Q: The target is the archaeal large ribosomal subunit protein eL31, with this sequence: MEKTTAKKEKKETKVKYTIPLRAAFGAKRNKRANKAVNIVNEFLLRHTKATEIKLDASLNETLWKRGIQKPPRRVTVEVVRDGDKVTASLA

The starting nanobody, numbered sequentially along the chain, is: EVQLVESGGGLVQAGGSLGLSCSASGLISDLLYMGWYRQAPGKQREFVARIFRSGSIDYADTVKGRFTISRDNAKNTVYLQMNSLKPEDTAVYYCSSYLNVNSVYWGQGTLVTVSS

A model of the two together, with the target as the first chain:
């Protein structure tokens, strides 16, 4: 999986990102899932230039699936822009 | 809920400088970013600058090199130093903040007028 899909064309309405979440494991164990969510939000805000990111339920559940202490080490998401907002889902 | 209070707006001549500040209060422990947007009459609100909890900073291309955002974490306050101001910088400047659960909060705005 490429580190970024930005070079692929905009003719499709969806863009995919693979976001490393390794930094979440530097947080205290009881805060790791929260940190992972923050990493995903910041990554997408910065890469899409959006004001707001909406994480859909499937993505949110994946980040919390194994409890607060065990987020995945990376996540691949698909984004769809709606004005100054972006909705992200599990790819 | 988050309350944002801006200050520092005013009238300034082109080429001049002006500093804005924004204090956040309320449920502020999980803010992901604080920043500034602006809206000129008849135009859509546009991004100016933001500083993330991580310390990362984004600027709009139109203000890079002229504006500097900074933060005082102890006071939950962000600052926008605006130098080399141009008439096109005239706008209402809004402080904004973002909670990690899709909540964007806005201040009431402060007017900056740059005369030629």
């Amino acid at each position: 999986m490429e580190k970024t899909t930005a070079k692929k064309e905009k003719k499709e309405t969806k863009v995919k990102y693979t976001i490393p979440l390794r930094a979440a494991f530097g947080a205290k164990r009881n805060k790791r899932a929260n940190k992972a969510v923050n990493i995903v939000n910041e990554f997408l805000l910065r890469h899409t230039k959006a004001t707001e990111i909406k994480l859909d339920a499937s993505l949110n559940e994946t980040l919390w699936k194994r409890g607060i202490q065990k987020p995945p080490r990376r996540v691949t998401v698909e984004v769809v822009r709606d004005g100054d907002k972006v909705t992200a889902s599990l790819a | 809920e988050v309350q944002l209070v801006e200050s520092g707006g005013g009238l300034v001549q082109a080429g001049g400088s002006l500093g804005l500040s924004c204090s956040a209060s309320g449920l502020i422990s999980d803010l992901l970013y604080m920043g500034w947007y602006r809206q000129a009459p008849g135009k859509q609100r546009e991004f100016v600058a933001r500083i993330f909890r991580s310390g990362s900073i984004d600027y709009a291309d139109t203000v890079k090199g002229r504006f500097t955002i900074s933060r005082d974490n102890a006071k939950n306050t962000v600052y926008l130093q605006m130098n080399s101001l141009k008439p096109e910088d005239t706008a209402v400047y809004y402080c904004s903040s973002y909670l990690n659960v899709n909540s964007v909060y806005w201040g009431q705005g402060t007017l900056v007028t740059v005369s030629s």

A: All structures and binding changes described here are computed predictions, not measurements.

Q: The first variant makes S54A and S56Q in the nanobody's CDR2. Both serines hydrogen-bond to target Glu42, and Ser56 also bonds to and rests against target Arg46. What happens?

A: Predicted binding is greatly reduced, and no reliable binding arrangement emerges. Alanine lacks the hydroxyl and glutamine may reach too far, but either change could be responsible.

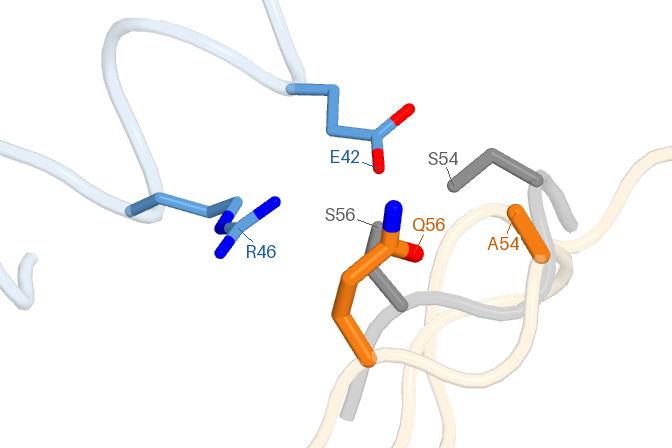
S54A and S56Q near target Glu42 and Arg46, with old side chains gray, new ones orange and target residues blue. Throughout, dashed lines are the polar contacts of just the one model drawn; the discussion ignores those that don't recur across predictions.

Q: What about R50Y with N102Q? Arg50 in CDR2 lies against target Leu45 and hydrogen-bonds to the target backbone at Leu45 and Ala50. Asn102 in CDR3 touches target Lys54.

A: This variant is predicted to bind far worse, with no trustworthy placement. Tyrosine probably cannot reproduce arginine's backbone bonds, though the second change clouds the cause.

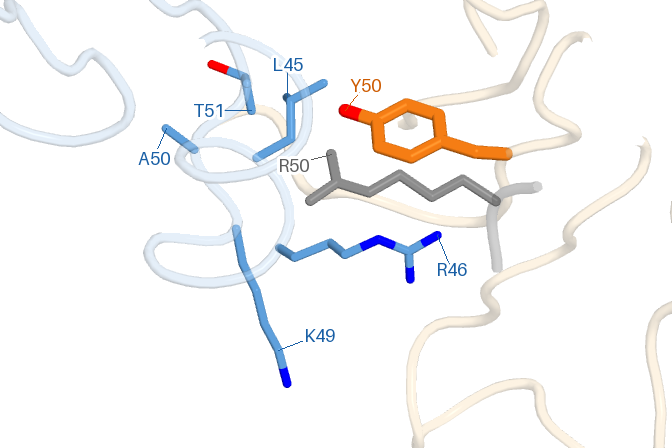
R50Y beside target Leu45, Arg46 and Ala50.

Q: Tyr98 in CDR3 sits on target Leu45 and Glu52 and hydrogen-bonds to the backbone of target Ile53. How does Y98W fare?

A: Predicted binding is weaker. Tryptophan spreads across target Asn41, Leu45, Glu52 and Ile53, but the hydrogen bond goes. Nanobody Asp58 switches its salt bridge from target Arg46 to Lys49, and other hydrogen bonds are lost, suggesting that the bulkier ring shifts the fit.

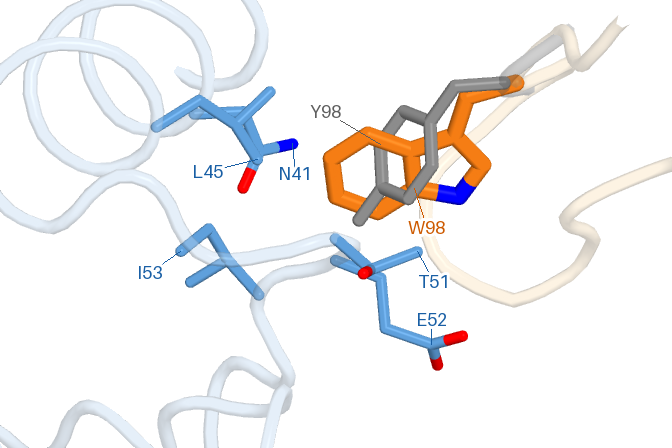
Y98W among target Asn41, Leu45, Glu52 and Ile53.

Q: Next come S56N and N102G, replacing the serine that engages target Glu42 and Arg46 and the asparagine against target Lys54.

A: Predicted binding is improved, and this variant becomes the incumbent, the design to beat. Asn56 still bonds to Glu42 and leans on Arg46, while Gly102 only grazes the target. Nanobody Asn100 gains a hydrogen bond to target Asn41. Glycine may let CDR3 settle more comfortably, but the credit belongs to the pair.

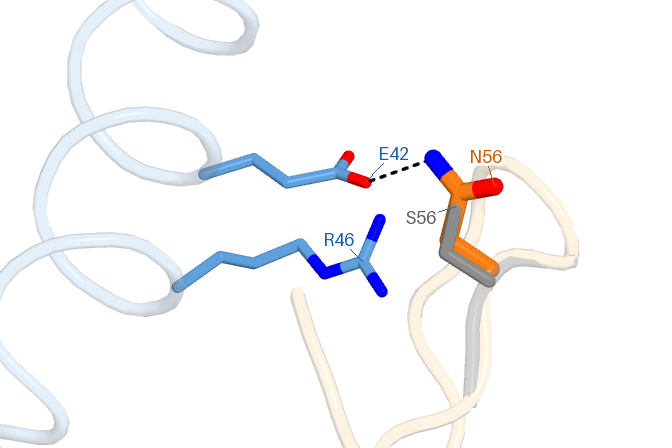
S56N beside target Glu42 and Arg46.

Q: And Y33M with F52W? Tyr33 in CDR1 contacts target Leu45 and hydrogen-bonds to the backbone of target Thr51. Phe52 in CDR2 covers target Glu42, Leu45 and Arg46.

A: Predicted binding is much weaker, and the complex cannot be modelled with confidence. Methionine lacks tyrosine's hydroxyl and tryptophan may crowd the target helix. Either could explain it.

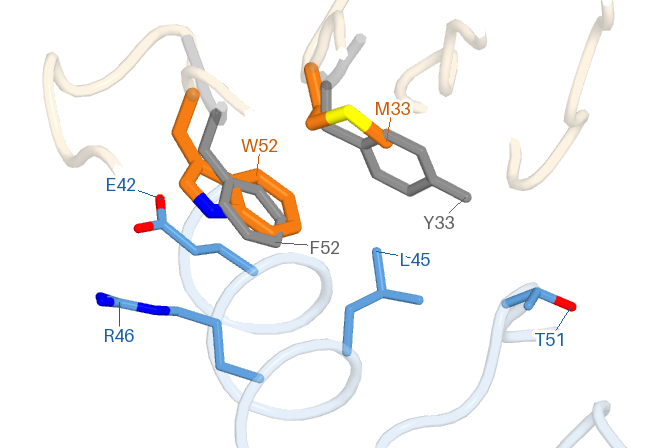
Y33M and F52W around target Glu42, Leu45, Arg46 and Thr51.

Q: Consider N56T and N100L. Asn56 engages target Glu42 and Arg46, while Asn100 in CDR3 hydrogen-bonds to target Asn38 and Asn41.

A: The pair is predicted to bind much worse. Thr56 keeps the Glu42 bond but leaves Arg46. Leu100 touches both asparagines, yet its side chain cannot hydrogen-bond to them, a likely cost on this polar patch. Framework Tyr37 of the nanobody also loses its bond to target Thr51.

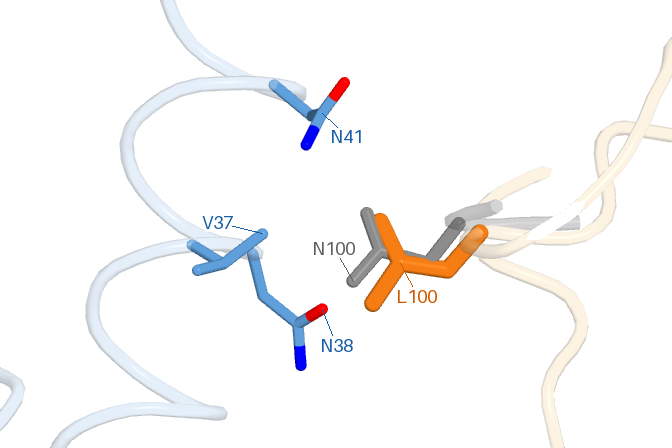
N100L near target Val37, Asn38 and Asn41.

Q: What do L32V and Y98F do? Leu32 in CDR1 now rests on target Asn38 and Asn41, and Y98F removes the hydroxyl from the ring beside target Leu45, Glu52 and Ile53.

A: Predicted binding is stronger, and both changes join the incumbent. Val32 meets target Asn41 and Glu42, and Phe98 fits against target Asn41, Leu45, Glu52 and Ile53. Nanobody Asn100 now reaches target Asn34 and Val37. The smaller side chains may allow closer seating, and the tyrosine's hydrogen bond appears dispensable in this combination.

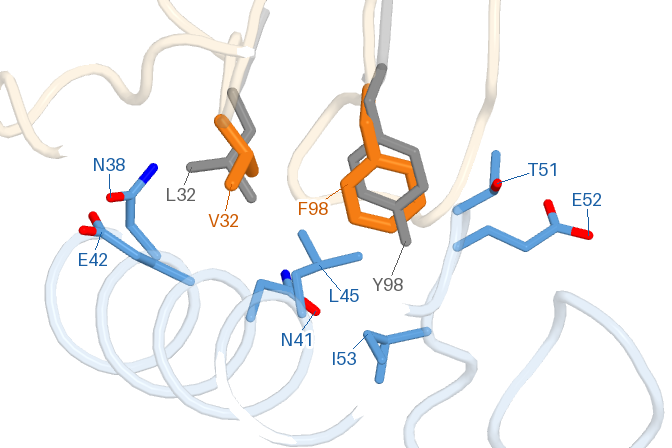
L32V and Y98F with target Asn38, Asn41, Glu42, Leu45, Glu52 and Ile53.

Q: How about F52M alone, replacing the ring over target Glu42, Leu45 and Arg46?

A: Predicted binding is reduced. Methionine touches the same residues, so the contacts alone do not explain it. A flat, rigid ring may cover this surface better than a flexible chain.

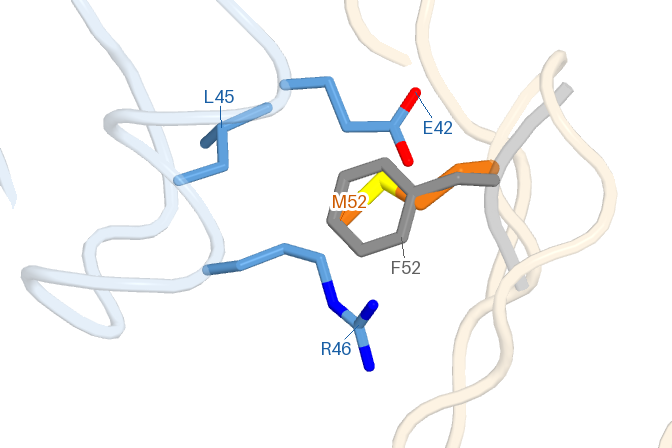
F52M against target Glu42, Leu45 and Arg46.

Q: Val104 in CDR3 now only brushes target Thr51 and Glu52. What does V104L bring?

A: It is predicted to bind better and is carried forward. Leucine makes firm contact with both residues, probably because its extra length closes a gap. Nanobody Leu31 also gains a backbone hydrogen bond to target Asn38, and nanobody Arg53 settles against that same residue.

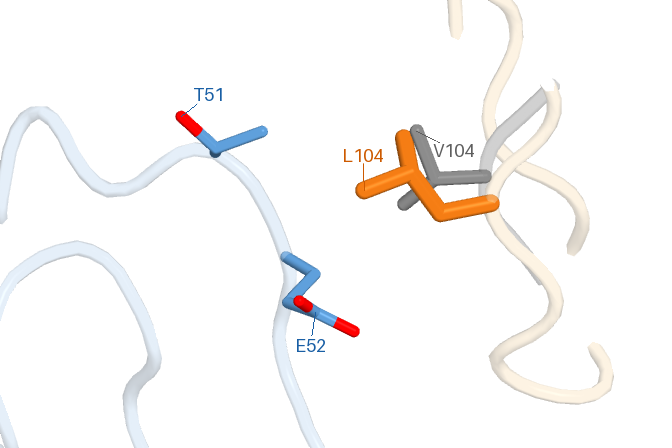
V104L beside target Thr51 and Glu52.

Q: F98R puts a positive charge where the ring meets target Leu45, Glu52 and Ile53. What is the result?

A: Predicted binding is sharply reduced. Arginine hydrogen-bonds to the Ile53 backbone but gives up the packing and forms no salt bridge with Glu52. Nanobody Tyr33, Tyr37 and Arg50 lose bonds to the target's Ala50–Thr51 loop. The ring seems to support the surrounding interface.

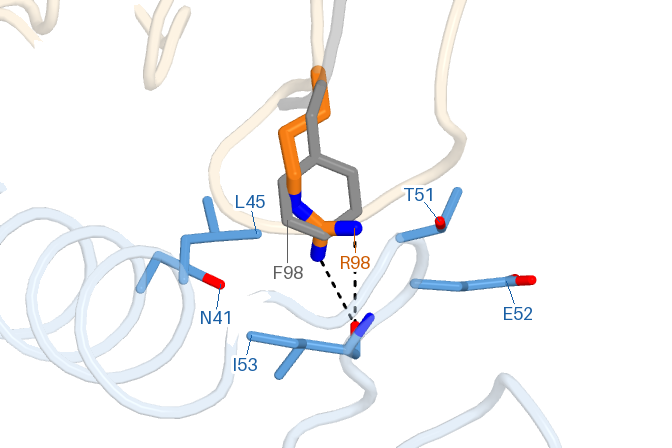
F98R among target Leu45, Glu52 and Ile53.

Q: Now take V32T and R50K. Val32 touches target Asn41, and Arg50 holds the target backbone at Leu45 and Ala50.

A: Together they are predicted to bind far worse. Both new side chains only skim the target, and the backbone bonds from position 50 vanish. Lysine keeps the charge but lacks arginine's reach and broad hydrogen-bonding head, which may matter more here. Threonine could also contribute.

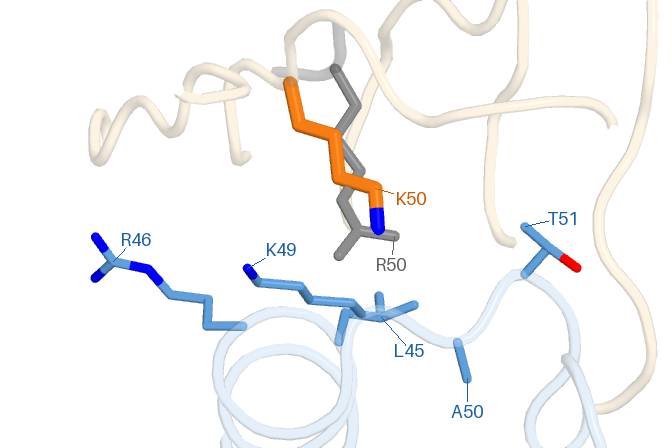
R50K near target Leu45, Arg46 and Ala50.

Q: V32L restores leucine beside target Asn41, while D58N neutralizes the CDR2 aspartate that forms a salt bridge with target Arg46. How do they do?

A: Predicted binding is far weaker, with no dependable docking. Earlier incumbents accommodate Leu32, so losing the charge pair is the likelier cause, although it is not tested alone.

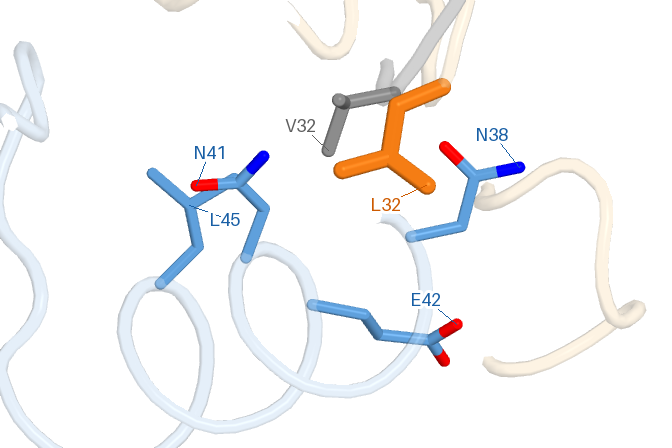
V32L near target Asn38, Asn41, Glu42 and Leu45.

Q: What about F52L, another replacement for the ring on target Glu42, Leu45 and Arg46?

A: Predicted binding is greatly reduced. Leucine keeps Glu42 and Arg46 but misses Leu45, and nanobody Asn56 and Ile57 lose their hydrogen bonds to the target. Taken with methionine, this suggests that being hydrophobic is not enough, and that reach and shape count too.

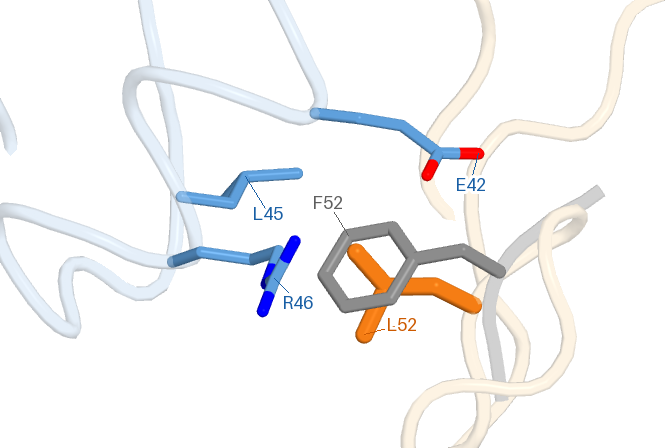
F52L against target Glu42, Leu45 and Arg46.

Q: And R50L by itself, swapping the arginine at target Leu45 and Ala50 for a nonpolar side chain?

A: It is predicted to bind much worse, and no convincing complex forms. Leucine cannot donate side-chain hydrogen bonds to backbone carbonyls. This change isolates Arg50's importance and fits the tyrosine and lysine results.

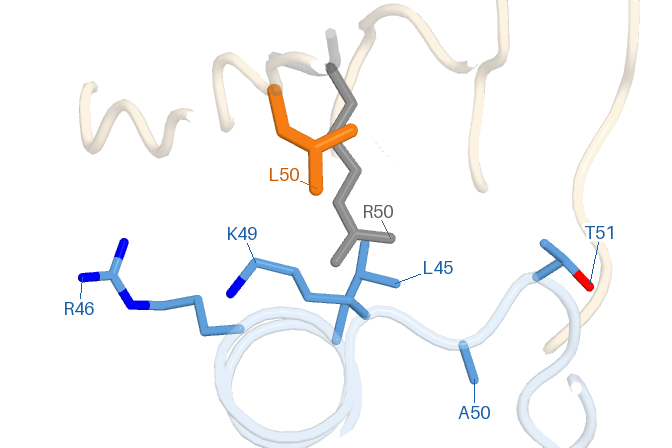
R50L beside target Leu45, Arg46 and Ala50.

Q: Next are N56G and G102S. Asn56 engages target Glu42 and Arg46, whereas Gly102 hardly reaches target Glu52 and Ile53.

A: Predicted binding is weaker. Ser102 bonds to the backbone of target Ile53 and touches target Lys54, but Gly56 makes little contact, and nanobody Asn100 loses its bond to target Asn34. The gains apparently fail to offset the losses.

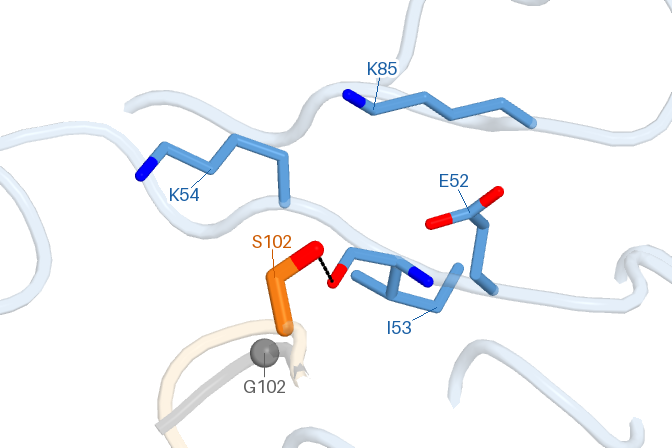
G102S near target Glu52, Ile53 and Lys54.

Q: What follows from Y33D with N56T? Tyr33 spans target Leu45 and the Thr51 backbone, and Asn56 meets target Glu42 and Arg46.

A: Predicted binding is much reduced, leaving the nanobody's placement uncertain. A short, charged aspartate is probably a poor neighbor for Leu45. However, Thr56 also appears in an earlier unfavorable pair, so it may share the blame.

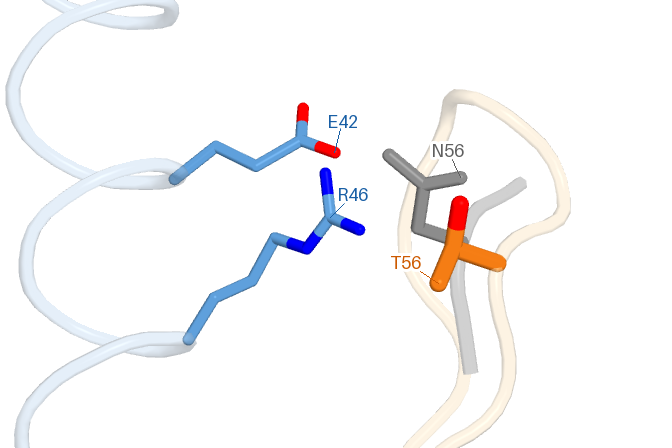
N56T beside target Glu42 and Arg46.

Q: How do L31N and I57T fare? Leu31 in CDR1 and Ile57 in CDR2 hydrogen-bond through their backbones, to target Asn38 and Arg46 respectively.

A: This variant is predicted to bind worse. Thr57 keeps its backbone bond, but Asn31 loses its own, and nanobody Arg53 comes off Asn38. The original side chains may help shape the loops, though that is uncertain.

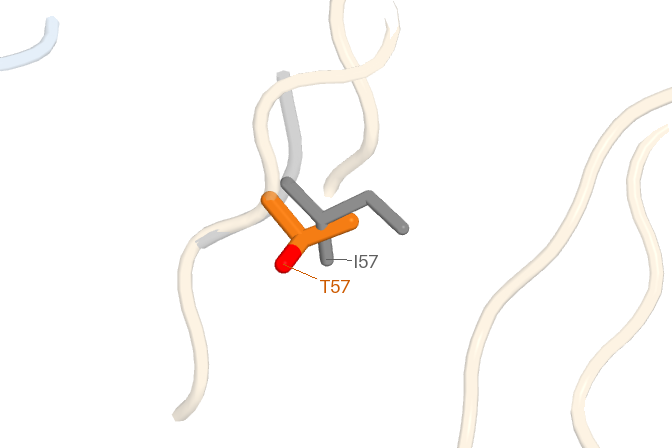
I57T, with no target residue close enough to be drawn.

Q: And Y33N with I57W, changing the tyrosine on target Leu45 and Thr51 and the isoleucine whose backbone binds target Arg46?

A: Predicted binding is far weaker, without a credible bound arrangement. Asparagine is probably too short to replace tyrosine, and tryptophan could disturb CDR2. Every Tyr33 replacement comes with another change, so its role remains an inference.

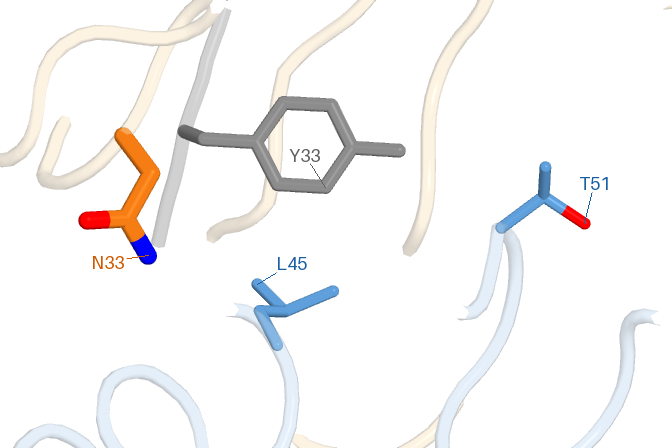
Y33N near target Leu45 and Thr51.

Q: Which design comes out best overall?

A: The incumbent carrying L32V, S56N, Y98F, N102G and V104L is predicted to bind far better than the start, with a confidently modelled interface.

Its sequence is: EVQLVESGGGLVQAGGSLGLSCSASGLISDLVYMGWYRQAPGKQREFVARIFRSGNIDYADTVKGRFTISRDNAKNTVYLQMNSLKPEDTAVYYCSSFLNVGSLYWGQGTLVTVSS

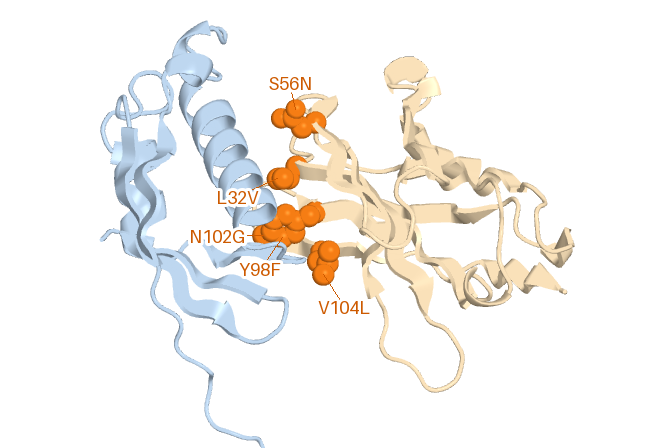
The final complex, with the target pale blue, the nanobody pale orange and side chains that differ from the start as orange spheres.

Q: What does this target want from a binder?

A: The predictions favor surrounding target Leu45 with the nanobody's Tyr33, Phe52 and Phe98, while Arg50 hydrogen-bonds to the adjacent target backbone. Single changes give the clearest support to arginine at 50, phenylalanine at 52, a modestly sized aromatic ring at 98, and leucine at 104 to reach target Thr51 and Glu52.

Around that core, paired changes suggest keeping polar partners: nanobody Ser54 and Asn56 for target Glu42, Asp58 for target Arg46, and Asn100 for the target's helical asparagines. Small residues at nanobody positions 32 and 102 accompany improvements, though neither is isolated.

The predictions argue against extra bulk or positive charge at 98, aliphatic substitutes at 52, and replacing Arg50, or probably Tyr33. A new contact seems to be worth little if the existing hydrogen bonds are lost to make it.